# Side chains at the interface of a minibinder and a universal stress protein

The target is a universal stress protein from Streptosporangiales, possibly just one domain of it, and the binder has 89 residues. Every structure and binding outcome here is computed, and none comes from measurement.

Target: MIIAGVDGSRAGLEACAWAAREAVLRGTPLTVMHALPRWCVDTADGRYADVAGWMRRGGLDLLAVAEDRAHRERPGLKVETVLAAGDPRTR

Starting design: MSYEDKLKRFLEKGDIAGLFEYDIDEAEEMLEAARDDEELADEVEEYLDAIRLGYRIYDFSAENGKEISEKDLLAFFQYLNDKIKELLQ

In silico complex, binder last:
Amino acid sequence: MIIAGVDGSRAGLEACAWAAREAVLRGTPLTVMHALPRWCVDTADGRYADVAGWMRRGGLDLLAVAEDRAHRERPGLKVETVLAAGDPRTR
Amino acid sequence: MSYEDKLKRFLEKGDIAGLFEYDIDEAEEMLEAARDDEELADEVEEYLDAIRLGYRIYDFSAENGKEISEKDLLAFFQYLNDKIKELLQ
């Protein structure tokens, strides 16, 4: 399994394309991951819930773009996306 | 001057990037000042990472024609202000 981390930069998207080529060469699926800061998960009160929601939606949008980038590079590749929280237990 | 007044001035200039850059500069100064306190440095670095991520989301949204509401920006910068006050204590 190959994992590519993405952060919204152009360099990160091109690294995702490179990872897609490597995944095909190795015969493995590709996992594209974006990690939200821990405070986005730990902000349970209503005062900051809208901020955490905004950050989560942004992360999902980044993952969708990165998945499309990987599929443009290797259309038949199995790609999974993961939006990781700062606390692994609460994904 | 209140934090909301400062934010309003940046918004009136249309300089959201400038406000992000200001907050990043503040956090980087805090990180340098905390270099001998590993626990504080870790907390400041996490705070700085949050600012940078917010900035990347803002840039990504602007590049892709997505609107970011003024309410969401105010909430984000208010959160940052609250957090930095906690770190200075």

The binder docks mainly through helices 3 and 4. In helix 3, A50 meets target W39, L53 meets target P37 and M55, and R56 lies against target D7. Binder I57 covers target W54, M55 and G58, while F60 covers target D61, L62 and V65. In the following loop, K66 forms a salt bridge with target D61, and I68 touches target W54. From helix 4, F76 rests on target W54 and M55, Y79 on target W39 and Y48, and D82 hydrogen-bonds to target Y48.

All substitutions are in the binder. Each mutant is made from and compared with the parent sequence, the best design so far.

## K66I

Problem: What does isoleucine do in place of this loop lysine?

Solution: Predicted affinity falls. The complex can no longer be modelled reliably, plausibly because isoleucine cannot keep the salt bridge to target D61.

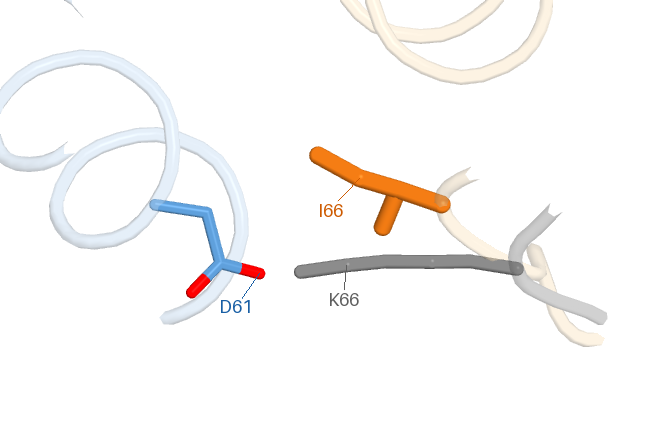
K66I beside target D61, with the old side chain gray, the new one orange and target residues blue. Dashes in these pictures mark polar contacts in a single prediction; only those that persist from model to model count as bonds in the text.

## Q78E

Problem: Does a negative charge here in helix 4 matter?

Solution: Predicted affinity is essentially unchanged. Neither side chain makes lasting contact with the target, and the parent sequence stays.

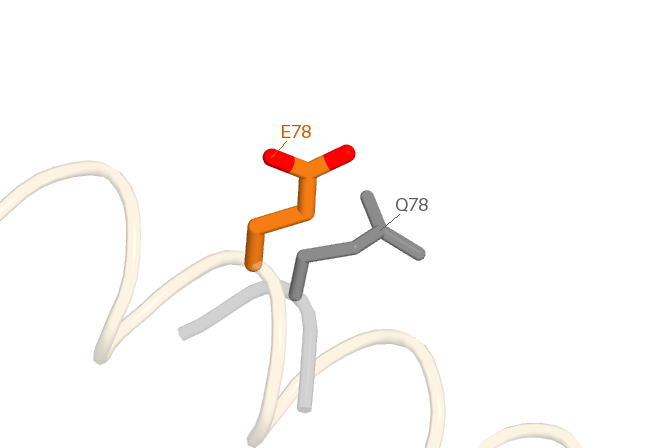
Q78E, with no target residue near enough to draw.

## G54Y/F60Y/F76M

Problem: How do two tyrosines in helix 3 and a methionine in helix 4 fare?

Solution: The mutant is inferior by the score, and its placement is uncertain. Binder G54 only grazes target W54 and M55, so tyrosine may crowd them. The phenylalanine contacts with target L62 and M55 could also suffer.

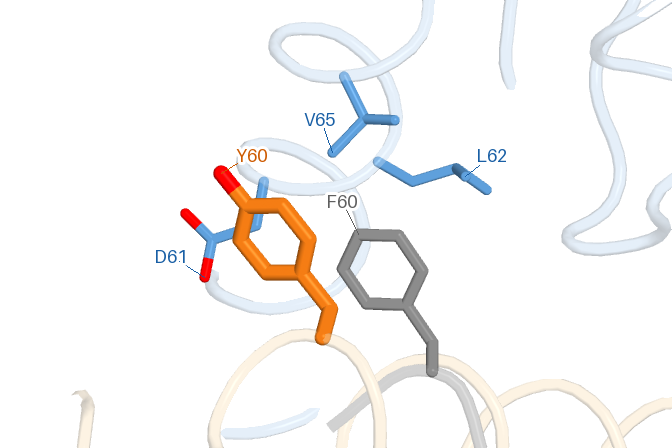
F60Y with target D61, L62 and V65.

## R56K/A75Y/F76Y

Problem: What follows from lysine in helix 3 and neighboring tyrosines in helix 4?

Solution: A predicted loss follows, with no dependable docking. Binder R56 loses the guanidinium group available to target D7, A75 grows beside target V51, and F76 gains a hydroxyl near nonpolar side chains. Any could be responsible.

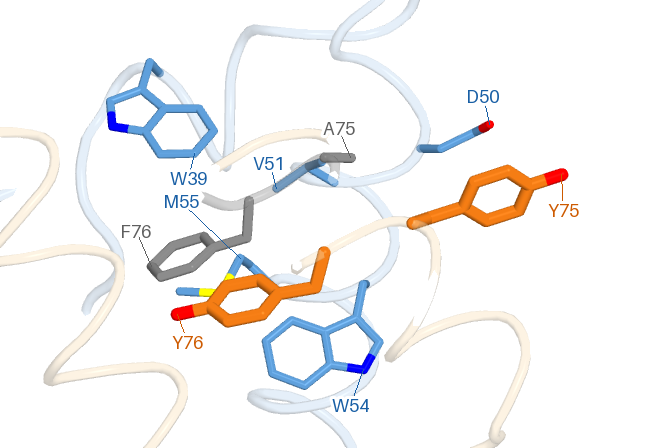
F76Y and A75Y with target W39, D50, V51, W54 and M55.

## F76I

Problem: What happens when this helix 4 ring becomes a branched aliphatic side chain?

Solution: Predicted affinity rises sharply, giving a new parent sequence. Isoleucine keeps target W54 but releases M55. Binder Y58, A75 and Y79 gain contacts with target W54, D50 and V51 respectively, although binder D82 loses its hydrogen bond. The smaller residue probably lets its neighbors settle closer.

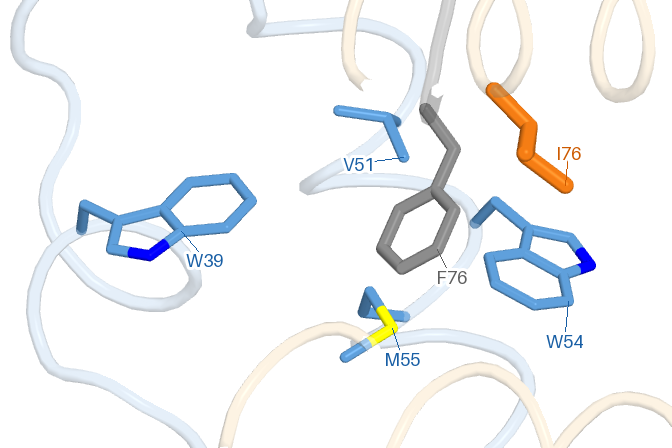
F76I with target W39, V51, W54 and M55.

## S61Y

Problem: How does tyrosine compare with serine in helix 3?

Solution: It brings a large predicted loss. Unlike serine, it reaches target W54 and hydrogen-bonds to target D61. However, binder Y58, A75 and D82 lose their contacts with target W54, D50 and Y48, which may outweigh the additions in this parent sequence.

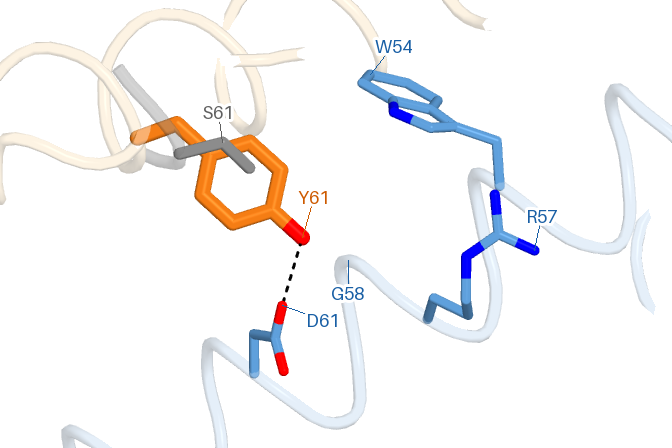
S61Y with target W54, R57, G58 and D61.

## D42G/F60L/Q78T

Problem: What do these substitutions across helices 3 and 4 do?

Solution: The mutant is far inferior by the score and has no trustworthy binding mode. Only binder F60 had steady contacts, with target L62 and V65, which leucine may cover less well. Glycine and threonine could also weaken the helices.

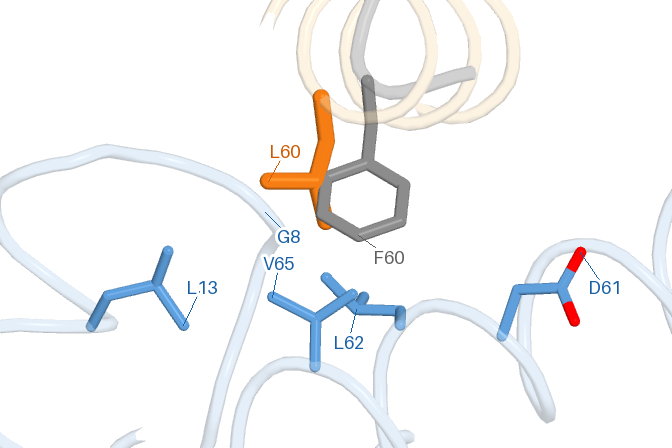
F60L with target G8, L13, D61, L62 and V65.

## I57V/E63D/K71H

Problem: What comes of shortening three side chains in helices 3 and 4?

Solution: Predicted affinity drops steeply, and the docking becomes unclear. Binder E63 and K71 only skim the target, whereas I57 sits against target W54, M55 and G58. Valine may leave a gap there, though its effect is not isolated.

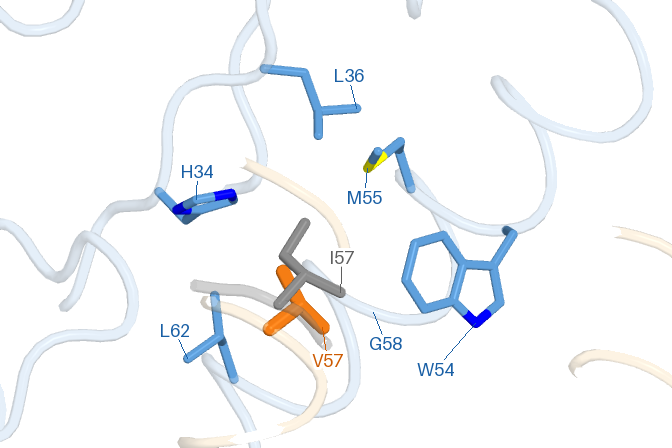
I57V with target H34, L36, W54, M55, G58 and L62.

## I76V

Problem: Does one carbon fewer matter at this helix 4 position?

Solution: Yes, the predicted loss is large, and no reliable complex emerges. Valine may be too short to support target W54. Since phenylalanine also trails isoleucine, the acceptable size range appears narrow.

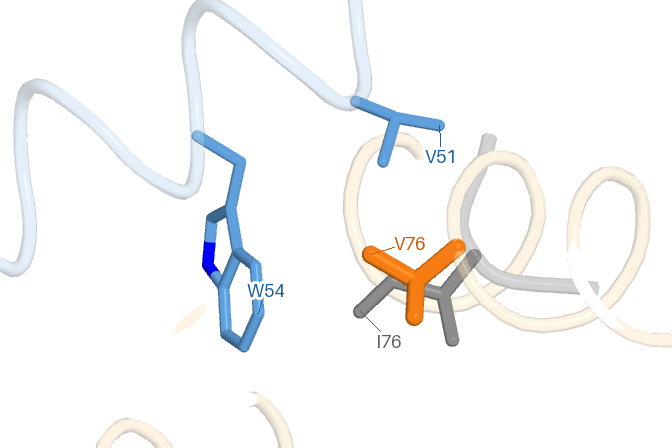
I76V with target V51 and W54.

## Q78V

Problem: How does valine serve at this site in helix 4?

Solution: Predicted affinity falls sharply, leaving the binder's position unresolved. Contacts do not explain this, as Q78 has no steady partner. Valine suits helices less than glutamine or glutamate does, which may contribute.

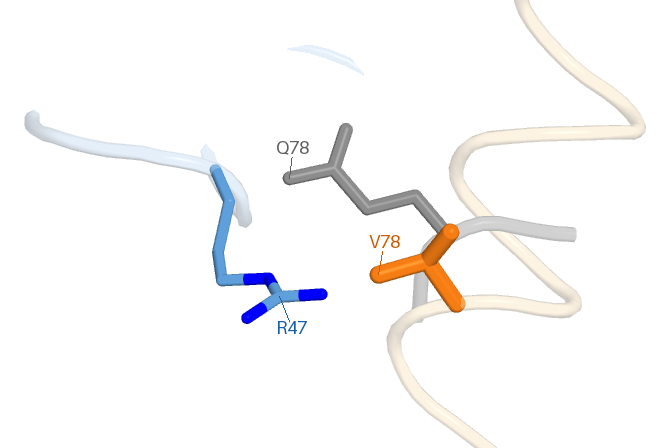
Q78V with target R47.

## L53V

Problem: What does valine do in place of this helix 3 leucine?

Solution: The mutant is superior by the score and becomes the parent sequence. The side chain keeps target M55 and trades target L36 for P37, suggesting that the shorter shape fits this nonpolar patch better.

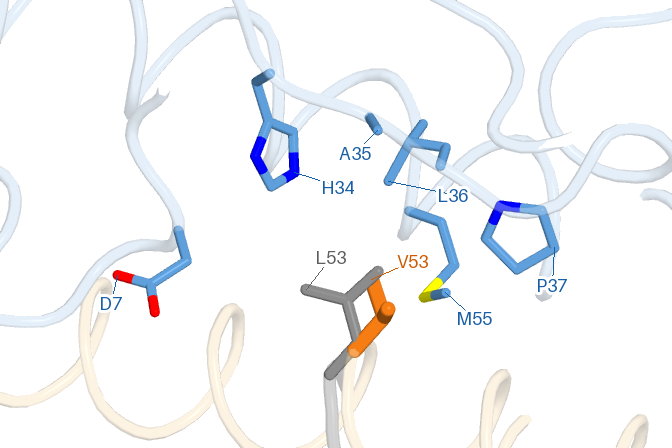
L53V with target D7, H34, A35, L36, P37 and M55.

## S61Y/E63D/I76F

Problem: How do two helix 3 substitutions combine with phenylalanine restored in helix 4?

Solution: The result is a predicted loss. Binder Y61 hydrogen-bonds to target D61, F76 spreads over target V51, W54 and M55, and D63 makes no steady contact. Despite new polar bonds from binder R56 and Y79, binder Y58, A75 and K83 lose contacts. Either ring may shift the fit.

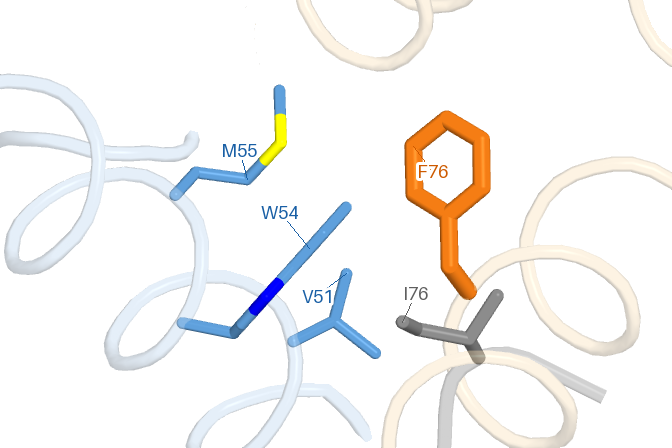
I76F with target V51, W54 and M55.

## Y58F

Problem: Does this helix 3 tyrosine need its hydroxyl?

Solution: Apparently not, as the mutant is about level by the score. Either ring touches target W54, and binder R56 gains contact with target D7. The parent sequence keeps Y58.

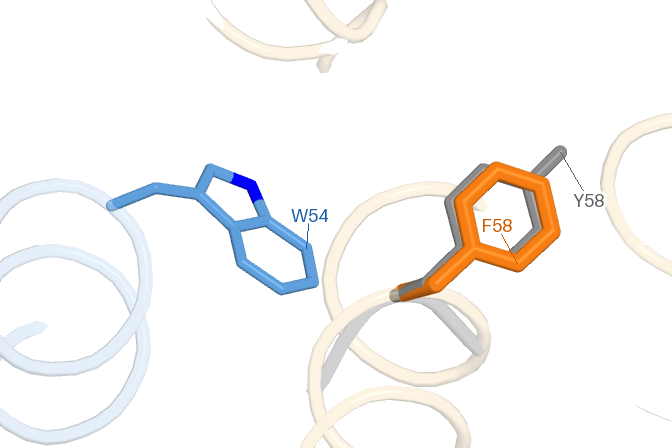
Y58F with target W54.

## F20I/G54V/D82I

Problem: What happens with a branched nonpolar substitution in each of helices 2, 3 and 4?

Solution: A large predicted loss results, without a credible docked structure. Binder F20 and G54 both brush target W54, while D82 touches target Y48. Altered core packing, crowding at position 54 or the missing carboxylate could each contribute.

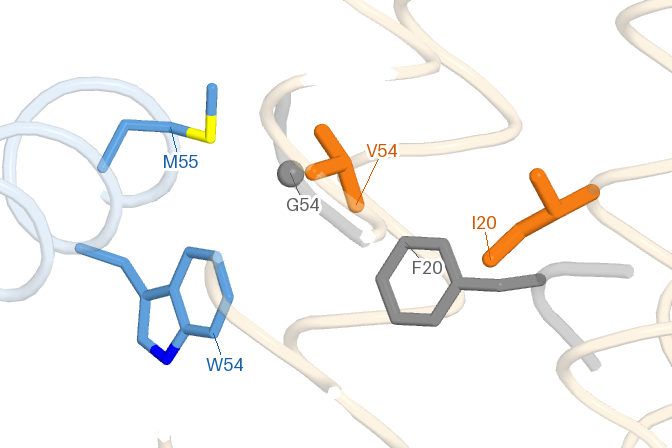
G54V and F20I with target W54 and M55.

## G54A/K66I/I68V

Problem: How does alanine in helix 3 fare alongside two loop substitutions?

Solution: Predicted affinity falls a long way. Binder A54 touches target M55 and V68 retains target W54, but I66 meets target D61 without a salt bridge. Binder R56 and D82 gain interactions, while Y58 and A75 lose theirs and D72 loses its bridge to target R57. The added methyl may hold the surfaces apart, but K66I has already scored worse alone.

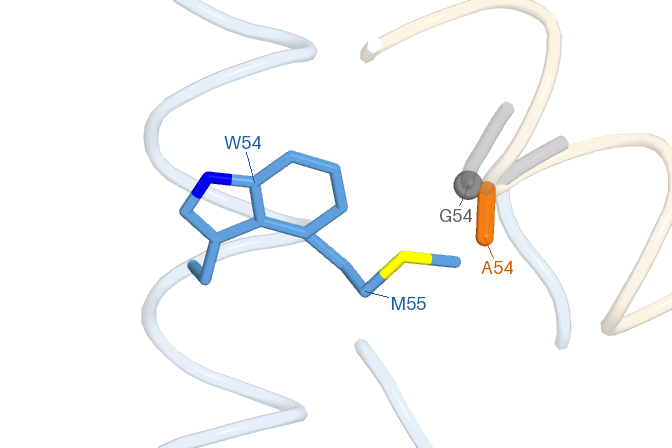
G54A with target W54 and M55.

## D49F/R52E/S61Y

Problem: What do two rings and a charge reversal along helix 3 do?

Solution: They give a predicted gain and are all carried forward. None of the old side chains had a steady partner. Binder F49 now covers target L36, P37, G86 and P88, a good match for a nonpolar ring, and E52 pairs with the oppositely charged target R91. Binder Y61 touches target W54 and hydrogen-bonds to target D61 and the G58 backbone.

These additions seem to outweigh the losses, which include binder K66's salt bridge and Y58's contact with target W54. No substitution can be credited individually, and S61Y alone was a large predicted loss in an earlier parent sequence.

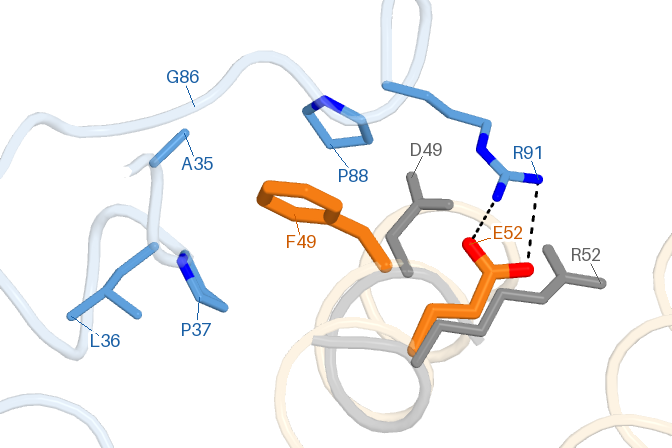
D49F and R52E with target A35, L36, P37, G86, P88 and R91.

## I76F/N81E/D82E

Problem: How do phenylalanine and two glutamates in helix 4 compare with the parent sequence?

Solution: They are inferior by the score. Binder E81 has no steady partner, and E82 keeps the salt bridge to target R47 while hydrogen-bonding to target Y48. Binder F76 again reaches target V51 and M55, but binder A75 loses target D50 and V51, and Y61 loses target W54. This fits the earlier suggestion that the ring is too bulky.

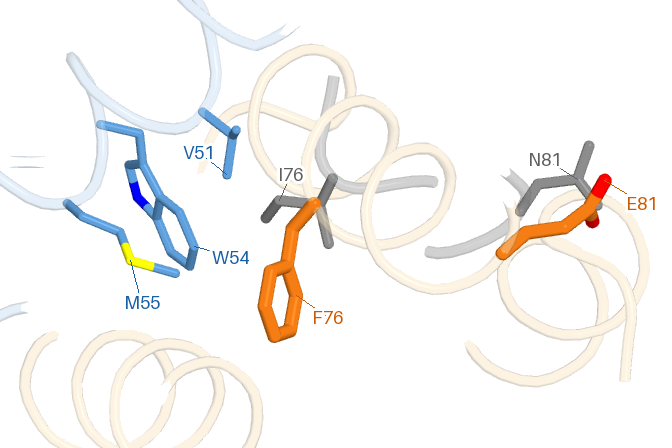
I76F and N81E with target V51, W54 and M55.

## The final design

The best design carries D49F/R52E/L53V/S61Y/F76I. It is far superior to the start by the score, and its interface is predicted with confidence.

Final design: MSYEDKLKRFLEKGDIAGLFEYDIDEAEEMLEAARDDEELADEVEEYLFAIEVGYRIYDFYAENGKEISEKDLLAIFQYLNDKIKELLQ

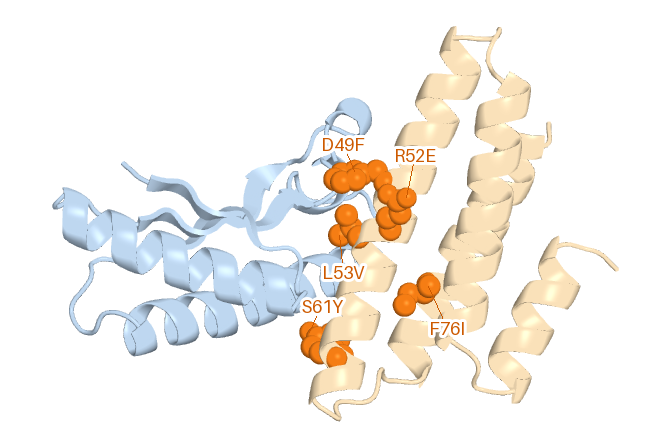
The final complex, with the target pale blue, the binder pale orange and side chains differing from the start as orange spheres.

## What this target wants

The predictions favor closely fitted nonpolar side chains around target W54 and M55. The clearest preferences are isoleucine at binder position 76, over phenylalanine or valine, and valine over leucine at 53. Binder I57, F60, I68 and Y79 extend this surface, and F49 covers the patch around target P37 and P88.

Complementary charges line the edges of the modelled interface. Binder E45, E52 and D72 pair with target R89, R91 and R57, binder D82 and E86 with target R47, and binder R56 with target D7. Binder Y61 supplies hydrogen bonds, but appears in a predicted gain only alongside F49 and E52.

The predictions disfavor isoleucine at binder position 66 and valine at 78. Enlarging binder G54 or A75, or shortening I57 or F60, also looks risky, though those substitutions appear only in combinations. Above all, they favor a good overall fit, since a side chain that adds contacts of its own can cost its neighbors theirs.